Client: Which surface of the target does the binder cover?

Consultant: A mostly helical face of bacterial ribosomal protein uS15, where exposed hydrophobic side chains lie among arginines and lysines. All structures and outcomes here are computed predictions, untested by experiment.

Client: The target sequence is MNINKQEIISEFSDKPNDTGSSKVQIAILTKKIELLTKHVQKFKKDTSSRRGLLLMIERRRKLLSYIKKKNIEVYSEILSKLGLRK

The starting binder is SAAAAVLREVKEGGSPDEMKDKYVREGKLDEDEALVFRLYIISEDPEDQKDPAFLYLVAKVTGDEKKRKELEKKMEEALEKANQ

What does D48E+L57Q do? Binder D48, in helix 4, forms a salt bridge with target R50, and L57, in helix 5, rests against target L54.

Consultant: It is predicted to destabilize the complex severely, and no reliable pose emerges. A polar glutamine probably suits the leucine surface poorly, though either substitution could be responsible.

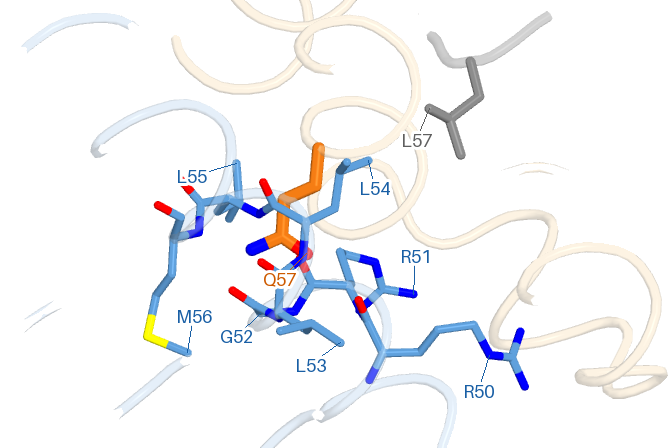
L57Q on the earlier pose near target R50 through M56, with the old side chain gray, the new one orange and target residues blue. Throughout, dashed lines are the polar contacts of just the one model drawn; the discussion ignores those that don't recur across predictions.

Client: And G27Y+D48Y? G27 is a loop residue without a steady target contact, while D48 pairs with target R50.

Consultant: This is expected to hurt badly, leaving the placement uncertain. Tyrosine cannot supply the aspartate's charge, and replacing glycine may also strain the loop.

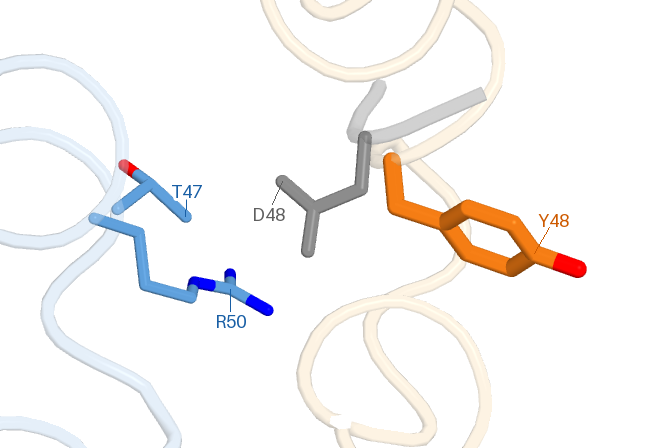
D48Y beside target T47 and R50.

Client: What about L57R+L79F? L57 touches target L54, and L79, in helix 6, touches target L55.

Consultant: The pair is computed to be very unfavorable, with no dependable pose. Arginine brings positive charge to a hydrophobic patch on an already basic face, and phenylalanine may be too bulky.

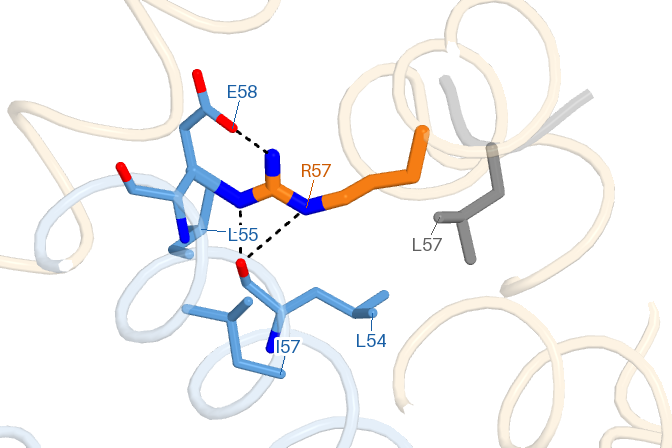
L57R with target L54, L55, I57 and E58.

Client: How does L57A+M75L fare? Both original residues contact target L54, and M75, in helix 6, also reaches L55.

Consultant: It is predicted to be very harmful, again without a trustworthy pose. Every variant replacing L57 fares badly, suggesting that its size and hydrophobicity matter, but each carries a second substitution.

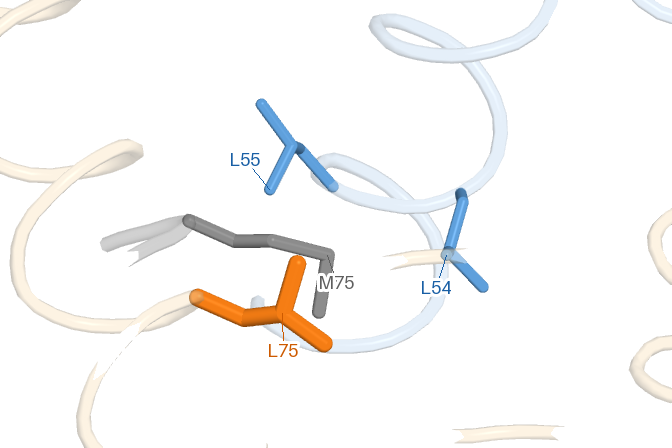
M75L next to target L54 and L55.

Client: And E33Q+D48E? E33, in helix 3, pairs with target R61 but lies near the like-charged E58. D48 pairs with target R50.

Consultant: This variant is expected to hurt greatly. E48 keeps its salt bridge and touches target T47, but Q33 only grazes target R61. The pose shifts, and helix 3 loses packing against target Q41, R50 and L53. The lost charge is a plausible cause.

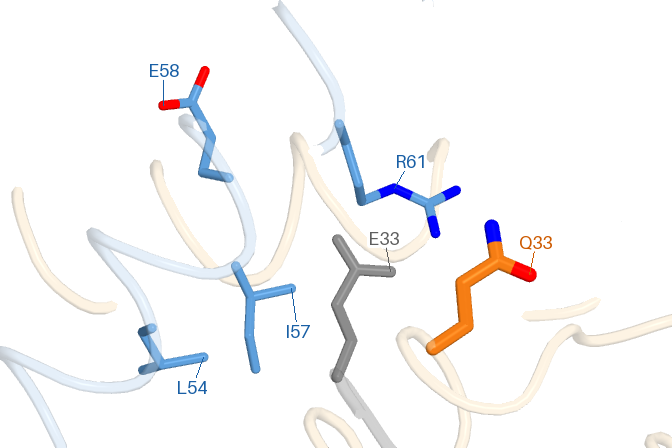
E33Q among target L54, I57, E58 and R61.

Client: What happens with L35V+L39N? In helix 3, L35 lies against target T37 and Q41, and L39 against target V40.

Consultant: That is predicted to stabilize the complex, so it becomes the running best. V35 keeps both contacts, and N39 hydrogen-bonds to the backbone of target V40. Binder D30 switches from target R61 to R60 and meets I57. Smaller side chains may let the helix settle more closely.

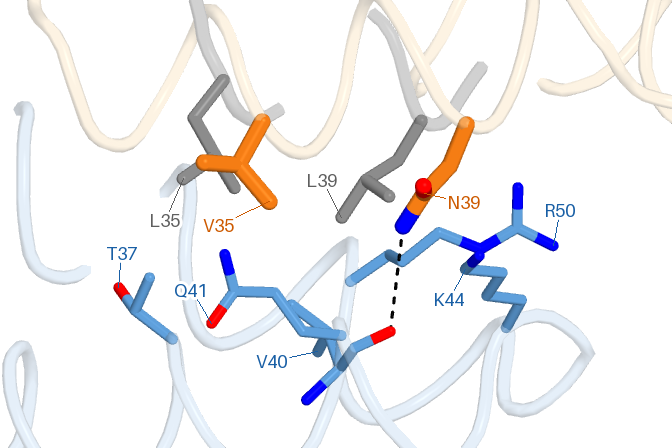
L35V and L39N with target T37, V40, Q41, K44 and R50.

Client: From there, what about V24T+E33Q? V24, in helix 2, brushes target R85. E33 now sits against target L54 and I57 while pairing with R61.

Consultant: The result is computed to be strongly unfavorable. T24 has no lasting contact, and Q33 hydrogen-bonds to target E58 but gives up the salt bridge and packing. Both E33Q variants suffer, which points toward a need for the acid.

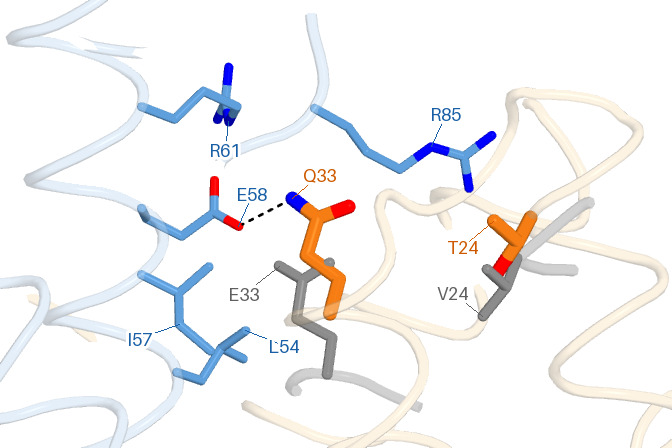
E33Q and V24T with target L54, I57, E58, R61 and R85.

Client: And E33I+N39Y? These replace a partner of target R61 and the hydrogen bond to target V40.

Consultant: The combination is expected to hurt. I33 packs against target L54, I57 and E58, while Y39 touches target R50 and bonds to the K44 backbone. These contacts apparently cannot compensate for the lost polar pairings.

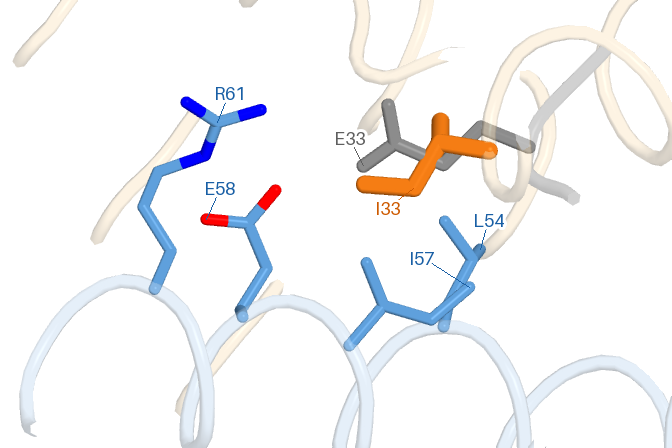
E33I near target L54, I57, E58 and R61.

Client: How about K60E+L71H? K60, in helix 5, sits near the positive target R61. L71, in helix 6, has no steady target contact.

Consultant: This is predicted to be helpful, and both substitutions join the running best. E60 forms a salt bridge with target R61, despite nearby E58, while H71 stays off the target. Relieving repulsion is the likely benefit, though neither change is isolated.

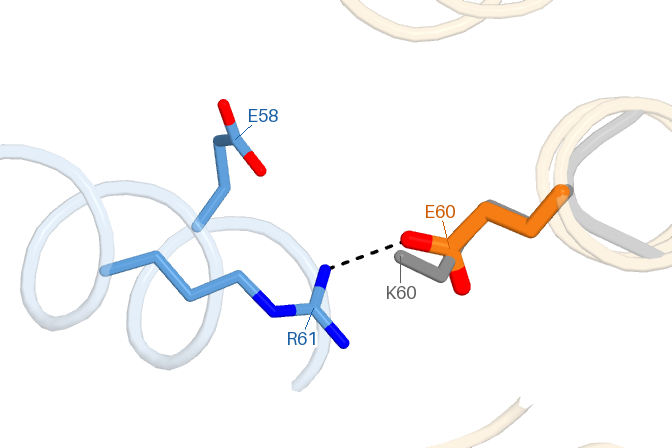
K60E facing target E58 and R61.

Client: What of R25K+Y40L? R25, in helix 2, makes no consistent target contact. Y40, in helix 3, packs against target R50 and hydrogen-bonds to it.

Consultant: The pair is computed to be favorable and is carried forward. K25 remains out of contact, L40 keeps the packing, and binder D51 gains a salt bridge to target R50. Leucine may support the arginine's hydrocarbon stem while freeing its charged tip.

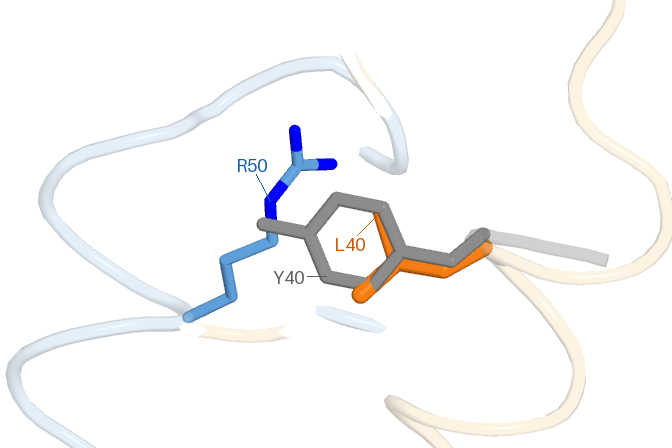
Y40L against target R50.

Client: And E31I+L40Q? E31, in helix 3, pairs with target R85, and L40 lies on target R50.

Consultant: They are predicted to destabilize the complex greatly relative to the running best, and the pose becomes unreliable. Losing either the charge pair or the nonpolar packing could explain it.

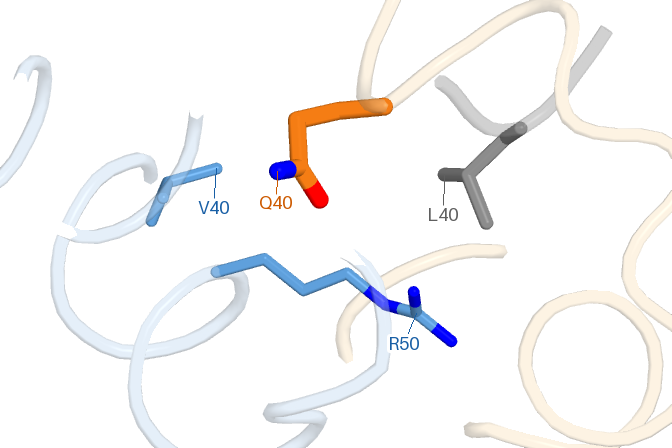
L40Q on the earlier pose, near target V40 and R50.

Client: What does N39E+A82Q do? N39 bonds to the backbone of target V40 and touches K44. A82, in helix 6, skims target S48.

Consultant: It is predicted to be very harmful. E39 instead forms a salt bridge with target R50, Q82 has no stable contact, and binder D30 loses target I57 and R60. The backbone bond may matter more than another acid beside that arginine.

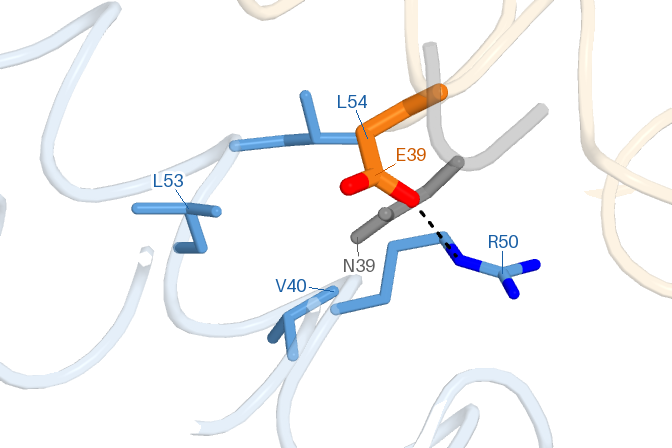
N39E with target V40, R50, L53 and L54, the old binder overlaid on the new pose.

Client: And D30E+D32E? Loop residue D30 touches target I57 and pairs with R60. D32, in helix 3, touches target I33, T37 and I57, hydrogen-bonding to T37.

Consultant: This is predicted to be harmless but no improvement, so the running best stands. E30 adds a salt bridge to target R61. E32 gains one to target R60 but loses the hydrogen bond and I57 contact. Gains and losses seem to cancel.

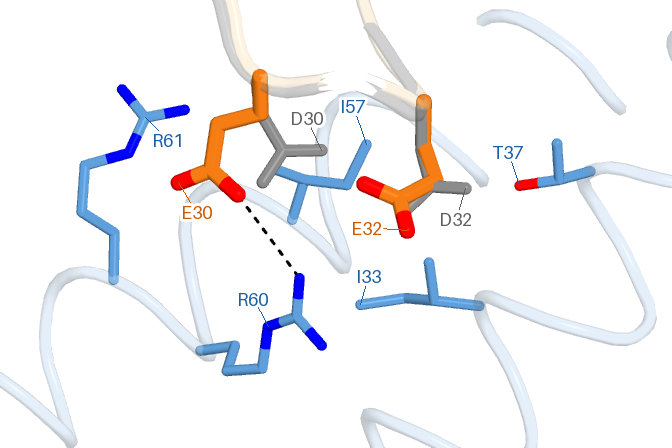
D32E and D30E with target I33, T37, I57, R60 and R61.

Client: What about D30Q+E60T? The original acids pair with target R60 and R61, respectively.

Consultant: The effect is computed to be about neutral, and neither is kept. Q30 hydrogen-bonds to target R60, while T60 has no steady contact. Both salt bridges look dispensable, so K60E may have mattered mainly by removing a positive charge.

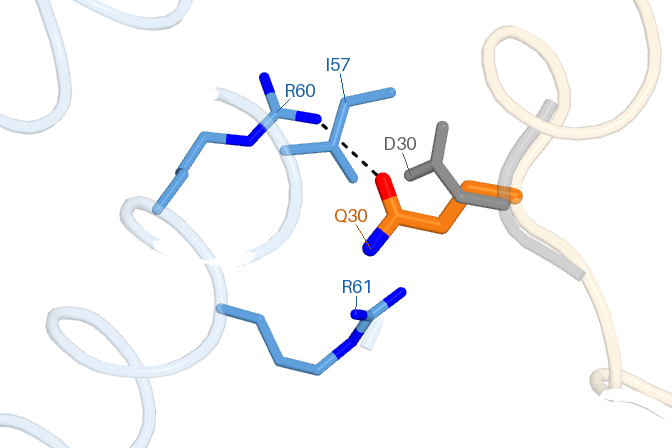
D30Q beside target I57, R60 and R61.

Client: And D45Q+E76Y? D45 lies in a loop without regular target contact, and E76, in helix 6, rests on target L55.

Consultant: These are expected to hurt badly, and no credible pose results. The known contacts do not explain why, although both substitutions remove negative charge from a binder facing a basic surface.

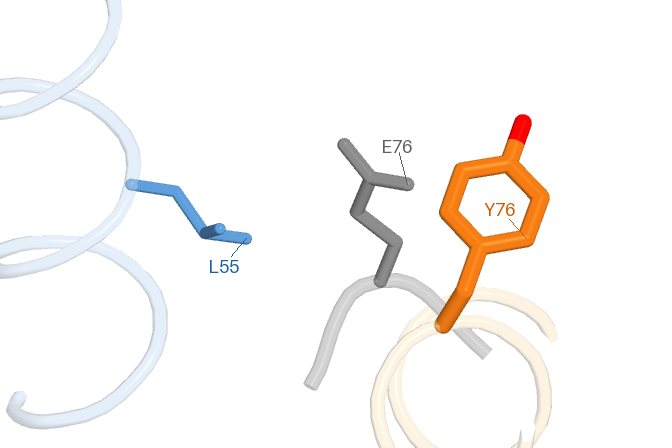
E76Y on the earlier pose, next to target L55.

Client: How does Y56D+A82H fare? Y56, in helix 5, packs against target L54 and hydrogen-bonds to E58. A82 just reaches target S48.

Consultant: It is computed to be highly unfavorable, with the binder's placement unresolved. Aspartate probably gives up the ring's packing and repels target E58, though the larger histidine could contribute.

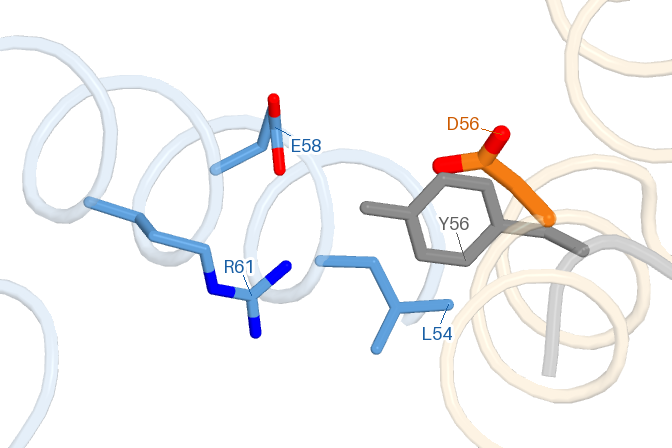
Y56D on the earlier pose, with target L54, E58 and R61.

Client: Which design is best overall?

Consultant: The one carrying R25K+L35V+L39N+Y40L+K60E+L71H, predicted to be far better than the start, with a confidently modelled interface.

Its sequence is SAAAAVLREVKEGGSPDEMKDKYVKEGKLDEDEAVVFRNLIISEDPEDQKDPAFLYLVAEVTGDEKKRKEHEKKMEEALEKANQ

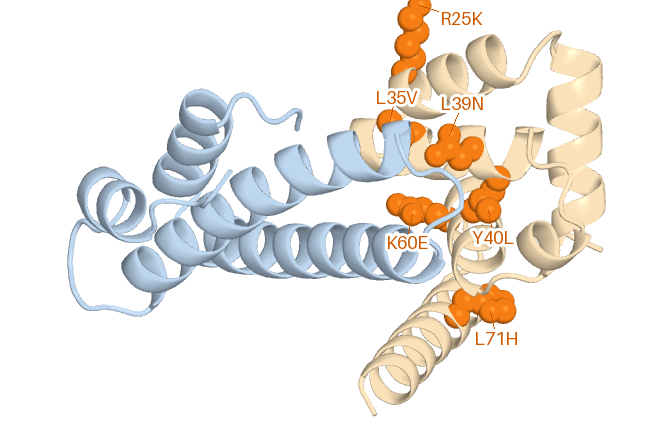
The final complex, with the target pale blue, the binder pale orange and side chains differing from the start as orange spheres.

Client: So what does this target want from a binder?

Consultant: The predictions favor a hydrophobic center ringed by acids, although paired substitutions leave individual roles uncertain. Binder V36, Y56, L57 and M75 cover target L54, with M75 also reaching L55. Acids at binder positions 33, 48 and 51 meet target R61, R50 and R51, and E31 meets target R85. Along helix 3, the favored combination is a compact V35, an N39 that bonds to the target backbone, and a nonpolar L40 against target R50.

Binder positions 30 and 60 appear to tolerate neutral polar residues. Avoid positive charge at 60, neutralizing 33, shrinking or adding polarity at 57, and putting an acid at 39 or 56.